# Side-chain swaps in a nanobody against EIIAB-Man

The target was EIIAB-Man from an uncultured Clostridium sp.

Target sequence, possibly a single domain: MVSIIIATHGKLAEGLLDSLEFITGMKDNIRTLSLERSMDVTEYGRILSDTVKEMDDLSGVIVFTDLFLASPYNQAVLGYRNIGKDDKYYVVSGVNLPMLIEAVNLRAMGKDISEIVAEAVENGKEGIHNFMGEYGQSLSVS

Starting nanobody, numbered sequentially like the target: QVQLQESGGGLVQAGGSLRLSCAASGNTFGFIPMGWYRQAPGKEREFVAAISWLGSTKYADSVKGRFTISRDNAKNTVYLQMNSLKPEDTAVYYCASLDEEYWGQGTQVTVSS

Modelled complex:
């Protein structure tokens, strides 16, 4: 089973997992790692790397992070150097519920990890709509 | 409790088409993938097709290009459009959640040569 880690500033990771379980009933092989205000970033990175190693069952690991180029993302990317050549390891920024919903659905369907990541990223983007932006453009065309 | 009810099975000539439906009743189950499985007499149950909540699909190699899975989430219904049917497609077809917690009773599909 592909492993999922949600790594964010503060309790966002916990809130995302809570909502994901509420919506899908799925939380197996999913962990959260919150960067707390008092936490040293290097220690956070060590804990994240240890978590990846603990969860690795040869199916691969996806680390979903909140902000591109922020500490959780950067520590996950740095942890790539500690991953064996045959391990599948992916880091994704900008995590949201549509992304996580698709990831757990496709994992349950037995999709390959690279396909899970690609489709989760795409569905994360496609799940974002600005109602007034779309409504205003419709009026402009007519 | 979720209950799954398949319909649309029957007898059809080779090359023909059938559309199976799977309606869920009772409590709604979550935003999870649904699928179709089949079991021919004396054989193990095999995967046919699956669809994610958001519409991504997966097919067994033996049915690719001939079968199409779809879902209508507002109606809690999953469909299997089966085209270009072959005698080897003869089986009982089951609708199920991919976590295998919920199964329908099955519908017989028989393809005559």
């Amino acid at each position: 089973m592909v492993s999922i880690i949600i790594a964010t500033h503060g309790k966002l990771a916990e809130g995302l997992l809570d909502s994901l379980e509420f919506i899908t009933g799925m939380k197996d092989n999913i962990r959260t790692l919150s960067l707390e205000r008092s936490m040293d970033v290097t220690e956070y990175g060590r804990i994240l790397s240890d978590t990846v190693k603990e969860m690795d069952d040869l199916s691969g690991v996806i680390v979903f992070t909140d902000l591109f180029l922020a500490s959780p993302y950067n520590q996950a990317v740095l942890g790539y150097r500690n991953i064996g050549k045959d391990d599948k390891y992916y880091v994704v920024s900008g995590v949201n519920l549509p992304m996580l919903i698709e990831a757990v659905n496709l994992r349950a369907m037995g999709k390959d990890i690279s396909e899970i990541v690609a489709e989760a990223v795409e569905n994360g983007k496609e799940g974002i709509h600005n109602f007034m932006g779309e409504y205003g453009q419709s009026l402009s065309v007519s | 409790q979720v209950q799954l009810q398949e319909s649309g099975g029957g007898l059809v000539q080779a090359g023909g088409s059938l559309r199976l439906s799977c309606a869920a009743s009772g409590n709604t189950f979550g935003f999870i993938p649904m699928g179709w499985y089949r079991q021919a007499p004396g054989k193990e149950r095999e995967f046919v097709a699956a669809i994610s909540w958001l519409g991504s699909t997966k097919y067994a190699d033996s049915v690719k290009g001939r079968f199409t899975i779809s879902r209508d989430n507002a109606k809690n219904t999953v469909y299997l459009q089966m085209n270009s049917l072959k005698p080897e497609d003869t089986a009982v077809y089951y609708c199920a959640s991919l976590d295998e917690e919920y199964w329908g009773q099955g519908t017989q599909v028989t393809v005559s040569s």

All structures and binding changes here came from computational assessment of predicted interfaces, and none was measured.

## CDR1 and the CDR2 hydrogen bonds

The first design combined F31T and S52V, and its predicted interaction lost strength against the starting nanobody, which remained the template. Binder F31 had rested against target I23, with backbone hydrogen bonds to target I23 and N105. Binder S52 had hydrogen-bonded to target E102 and touched N105. Threonine offers less nonpolar surface than phenylalanine, and valine lacks serine's hydroxyl. Either could have mattered, but the variant could not be placed reliably enough to read its contacts.

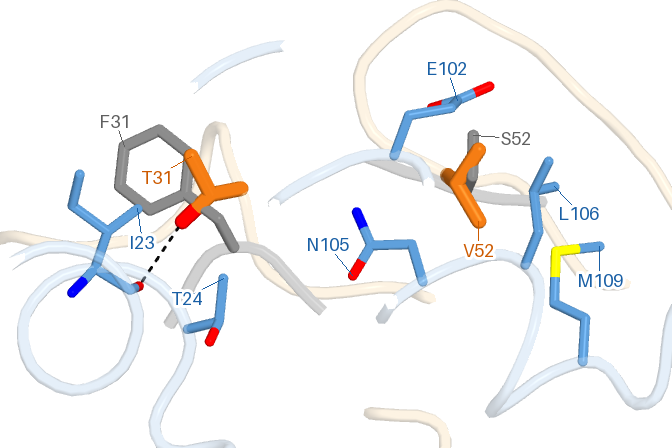
F31T and S52V near target I23, E102 and N105, with old side chains in gray, new ones in orange and target residues in blue. Dashes in these pictures mark polar contacts in a single prediction; the text follows the consensus of the predictions, so the two can differ.

With G30D and I32L in place, the nanobody was predicted to bind worse, so neither swap was kept. Binder G30 had grazed target I23, while I32 lay against target T24 and M26, where a helix gives way to a loop. The new binding geometry was uncertain. Aspartate may have been awkward beside a nonpolar side chain, or leucine's different branching may have spoiled the fit.

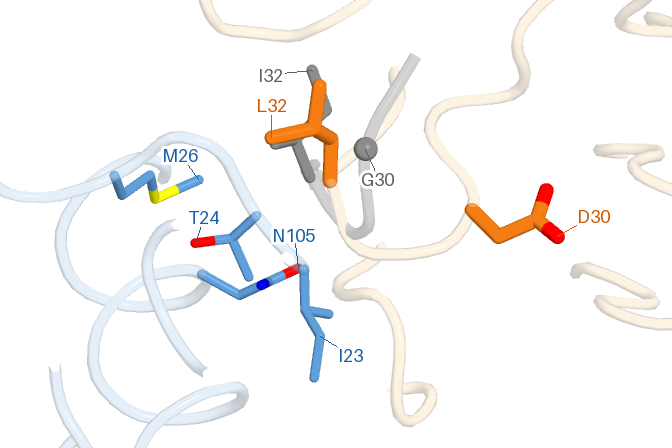
G30D and I32L beside target I23, T24 and M26.

When I51L and T57V went in, the template remained the better predicted binder. Binder I51 had only brushed target M109, and T57 had hydrogen-bonded through its backbone to target K111. Valine could in principle keep that bond, and no dependable pose emerged for the variant, so the contacts did not explain the loss.

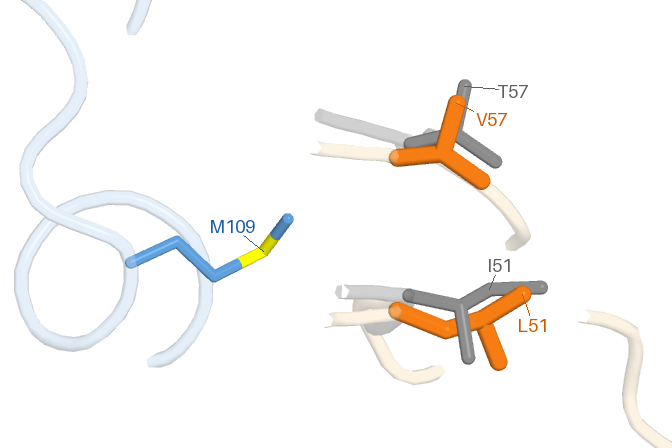
I51L and T57V with target M109.

The design carrying F31M and P33I was expected to bind less tightly than the template and was dropped. Binder F31 had covered target I23, and P33 had sat against the helical target residues N105 and M109. Proline restricts the backbone as well as supplying a compact nonpolar ring, so replacing it may have loosened CDR1. With the variant's placement unresolved, neither swap could be singled out.

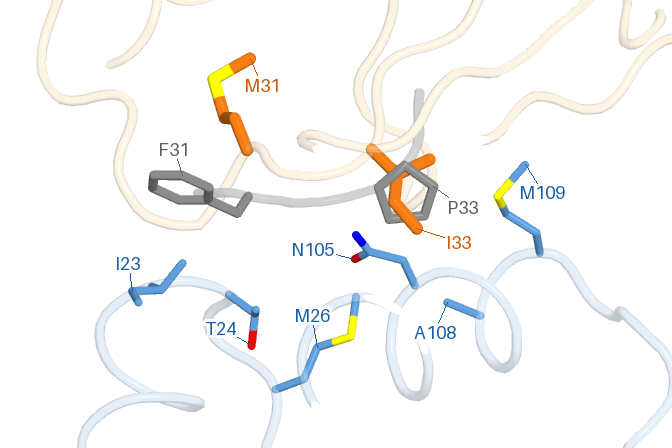
F31M and P33I near target I23, N105 and M109.

## The CDR2 tip and its neighboring loops

Next came L54F with E100L, and predicted binding was far better than the template's. Binder L54 had contacted target E102 and N123; F54 kept both and also reached target I101. Nearby, binder S56 traded its hydrogen bond to target E102 for one to K111. Binder position 100 made no lasting contact before or after. The larger ring plausibly covered more of the helical surface, although an indirect benefit from removing the glutamate could not be excluded. This design became the template.

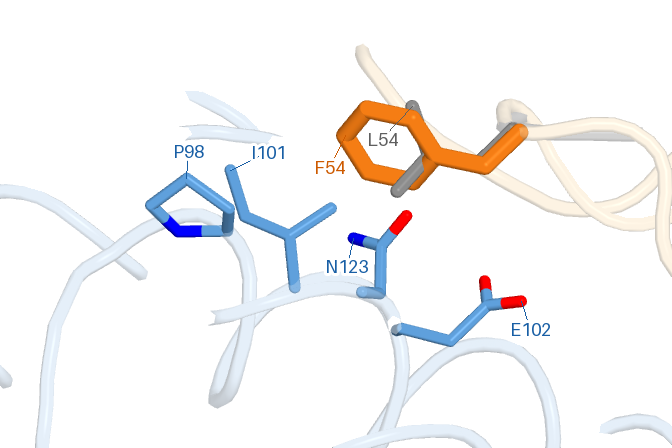
L54F among target P98, I101, E102 and N123.

For this template, W53F with S56T was roughly neutral for predicted binding, and the pair was not adopted. Binder position 53 kept its backbone hydrogen bond to target N105, which needs no particular ring. Binder S56 had hydrogen-bonded to target K111 and E119, whereas T56 bonded to target E102 and leaned on L106. The new contacts may have about compensated for the old ones.

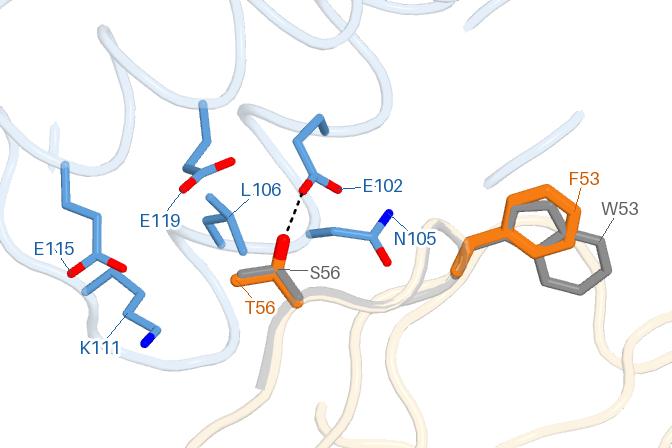
W53F and S56T with target E102, N105, L106, K111 and E119.

The modelled interaction of the S52K and F54V design was much weaker, leaving the template in place. No trustworthy pose was found. Lysine might seem a natural partner for target E102, but it is much longer than binder S52, which already bonded to that residue from close against target N105. Valine also removed the ring that had spanned target I101, E102 and N123. Crowding and lost coverage were both plausible causes.

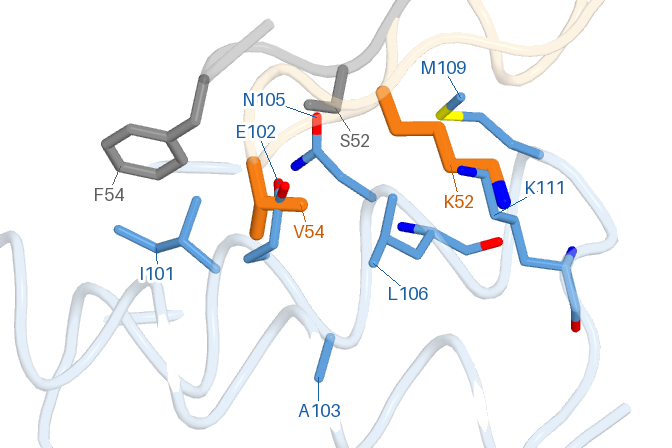
S52K and F54V laid onto the template's pose, near target I101, E102, N105 and L106.

With F54L and L98S, the nanobody was predicted to bind far worse, and both swaps were discarded. The first undid the ring that reached target I101. The second put a small polar residue where binder L98 had lightly touched target A108 and M109. The complex could not be modelled with confidence, but reduced nonpolar coverage at either site would fit the result.

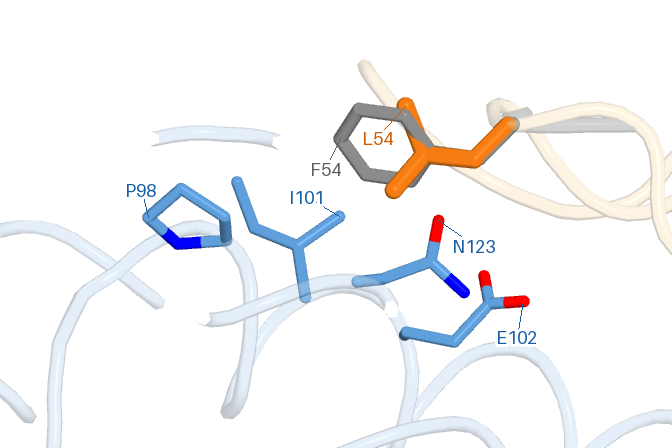
F54L beside target P98, I101, E102 and N123.

Once I32Y and W53N were introduced, the template was still the better predicted binder and was retained. Binder I32 had contacted target T24 and M26, but Y32 kept only T24. Binder N53 preserved the backbone hydrogen bond to target N105. Losing the methionine contact suggested that tyrosine fitted less well than isoleucine, though removing the tryptophan could also have contributed.

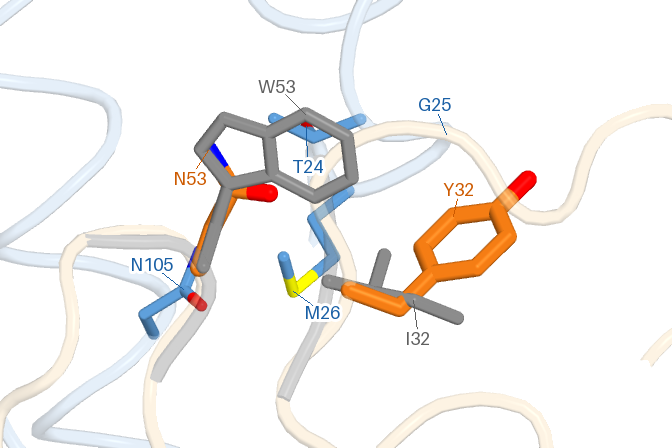
I32Y and W53N near target T24, M26 and N105.

## CDR1 and CDR3 around target I23 and M26

The F29Y and E101D design was expected to bind more tightly than the template. Neither binder position held a steady target contact before or after. The difference appeared at binder D99, which now settled against target M26. These conservative swaps may have shifted the loops, but the contacts did not show how, or which swap mattered. Both went into the new template.

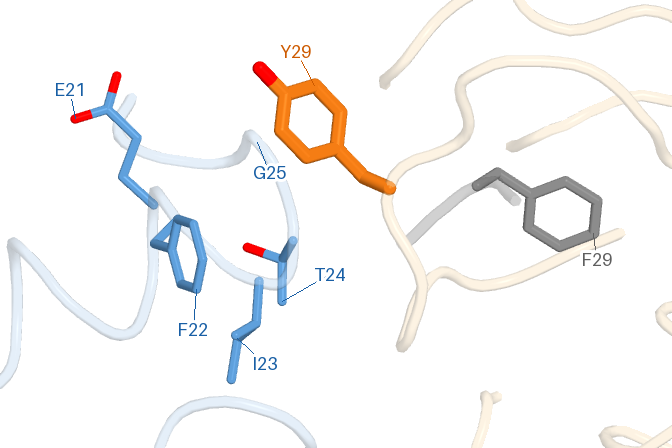
F29Y with target E21 through G25.

F31M with D99G also came out ahead of the template in predicted binding. In that template, binder F31 lay against target I101 and made a backbone hydrogen bond to N105. M31 kept these and recovered the packing and backbone-to-backbone hydrogen bond with target I23 seen in the starting design. Binder G99 only skimmed target M26 and A108, where D99 had made fuller contact, while neighboring L98 gained packing against target A108.

Flexible methionine may have bridged the target's isoleucines better, and glycine may have helped by removing a charge from nonpolar surroundings. F31M had earlier lost ground alongside P33I, so its value may depend on context, or its partner swaps may have driven the results. F31M and D99G were both carried forward.

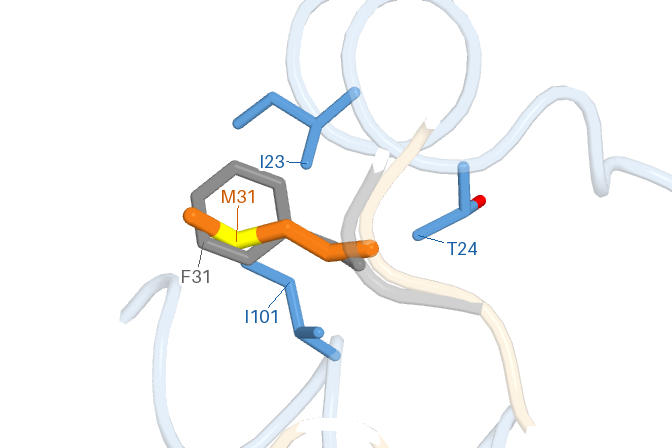
F31M near target I23, T24 and I101.

## Along the target helix from I101 to M109

For this template, S52N with F54Y severely hindered predicted binding and was not kept. Binder S52 had hydrogen-bonded to target E102, and F54 had covered target I101, E102 and N123. The variant had no reliable placement. Asparagine can donate a hydrogen bond but needs more room than serine, while tyrosine adds a hydroxyl that needs water or a polar partner. Either demand might have been hard to meet here.

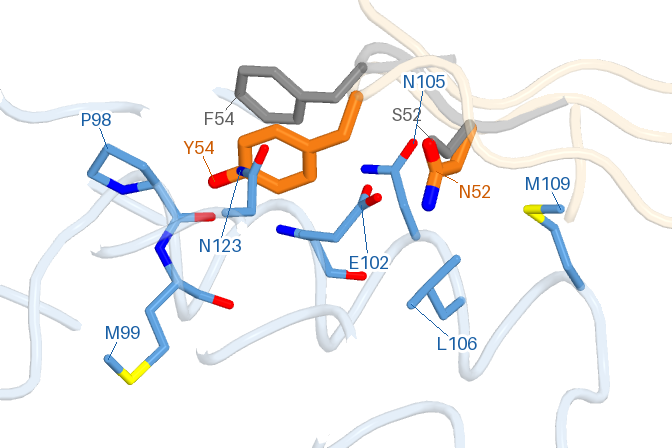
S52N and F54Y overlaid on the template's pose, with target P98, E102, N105 and N123.

The computed interaction also weakened sharply with P33T and S52N, so the template stood. Binder P33 had nestled against target M26, N105 and M109, and S52 had bonded to target E102. What replaced those contacts was uncertain. Another large loss involving S52N cast suspicion on asparagine, but exchanging a rigid proline for polar threonine could have been costly by itself.

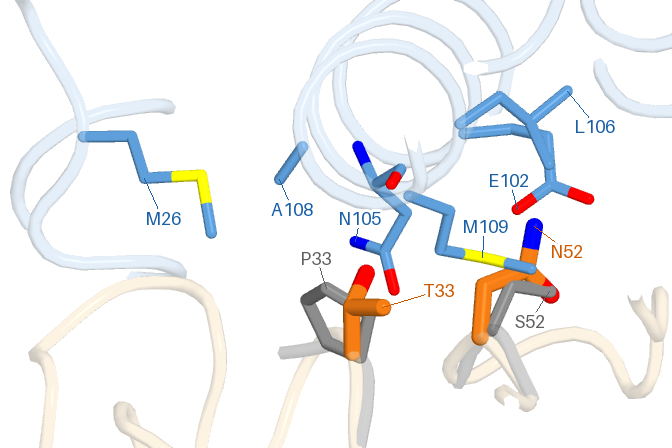
P33T and S52N superimposed on the template's pose, with target M26, E102, N105 and M109.

Against a design with S56E and L98M, the template stayed on as the better predicted binder. Binder E56 touched target L106 and E119 but lost serine's hydrogen bonds to K111 and E119. It also brought a negative charge close to target E115 and E119. Binder M98 contacted target A108 and M109 just as leucine had, making repulsion and lost hydrogen bonds at position 56 the likelier explanation.

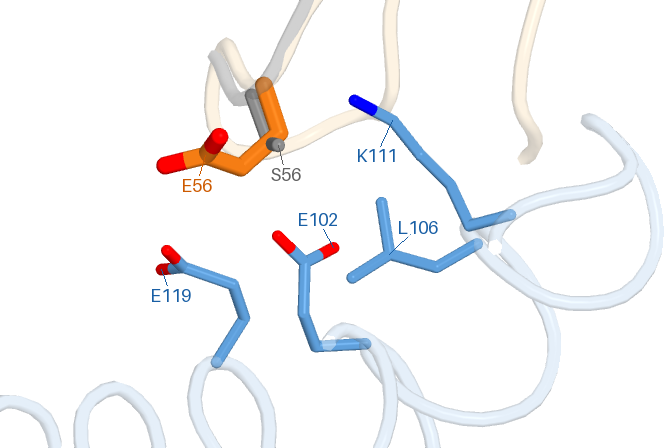
S56E among target E102, L106, K111 and E119.

The I51F and G99S design was expected to bind much less tightly and was set aside. Binder I51 had made only glancing contact with target M109, as had G99 with target M26 and A108. Those contacts did not explain so large a loss, and the new pose was unclear. A bulky ring at 51, or the loss of glycine's backbone freedom at 99, may have altered the shape of a loop.

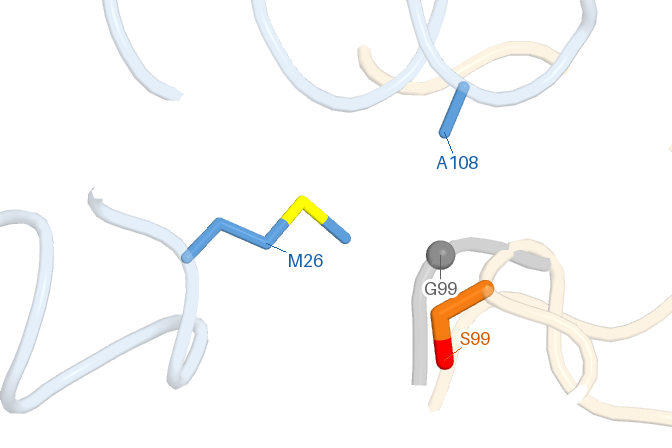
G99S laid onto the template's pose beside target M26 and A108.

S52T with W53Y fell behind the template in predicted binding and was not adopted. Binder T52 kept the hydrogen bond to target E102 and the contact with N105, adding packing against E102, L106 and M109. Binder Y53 retained the backbone bond to target N105. No lost contact accounted for the result. Threonine's extra methyl may have crowded the helix, or tryptophan may have supported CDR2 better than tyrosine in this setting.

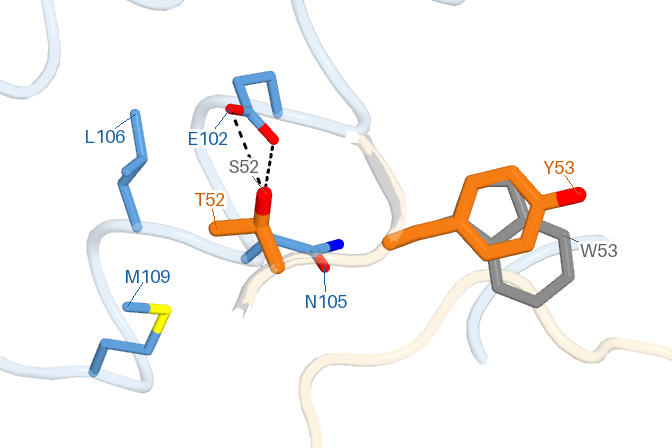
S52T and W53Y with target E102, N105, L106 and M109.

Pairing F54L with L98F greatly hindered predicted binding, and the template was unchanged. Binder L54 still touched target E102 and N123 but no longer reached I101, and binder S56 lost its hydrogen bond to target K111. This mirrored the changes seen with L54F. Meanwhile, binder L98 had sat against target A108 and M109, whereas F98 merely brushed target M26 and A108. Both sites lost packing, so either swap could have contributed.

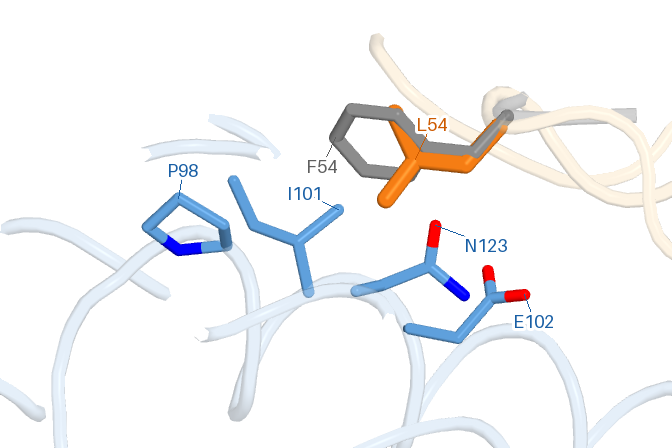
F54L with target P98, I101, E102 and N123.

## The whole interface

The best design overall carried F29Y, F31M, L54F, D99G, E100L and E101D. Its interface was modelled with confidence, and it was predicted to bind far better than the starting nanobody.

Final sequence: QVQLQESGGGLVQAGGSLRLSCAASGNTYGMIPMGWYRQAPGKEREFVAAISWFGSTKYADSVKGRFTISRDNAKNTVYLQMNSLKPEDTAVYYCASLGLDYWGQGTQVTVSS

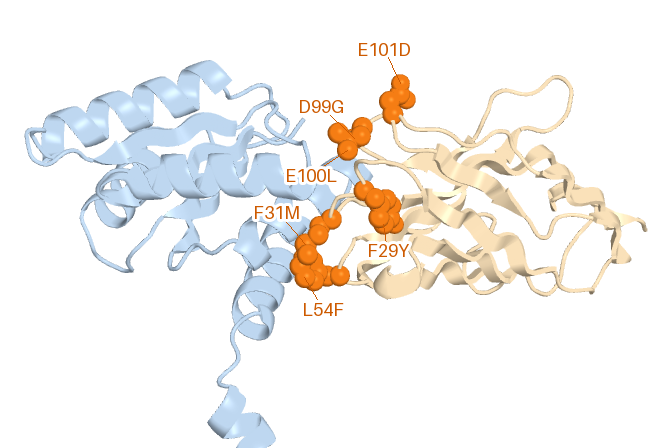
The final complex, with the target in pale blue, the binder in pale orange and side chains that differ from the start as orange spheres.

The predictions favored nonpolar coverage along the target's I101 to M109 helix and the patch around I23 and M26. On the binder, that meant phenylalanine at 54 reaching target I101, methionine at 31 spanning target I23 and I101, and leucine at 98 against target A108 and M109. Binder I32 and P33 covered target M26, with P33 and A50 also meeting target M109.

For polar contacts, they favored small serines at binder 52 and 56, the former bonding to target E102 and the latter to target K111 and E119. The backbones of binder 31 and 53 held target N105, while binder T57 and K58 engaged the target stretch from M109 to K111.

The predictions argued against replacing binder S52 or P33, shrinking F54, or placing an acid at 56 beside the target's glutamates. Even added hydroxyls or methyls at 54 and 52 accompanied predicted losses. Since every design changed two residues, these preferences remain inferences, especially for binder Y29, L100 and D101, which were carried forward without any steady target contact.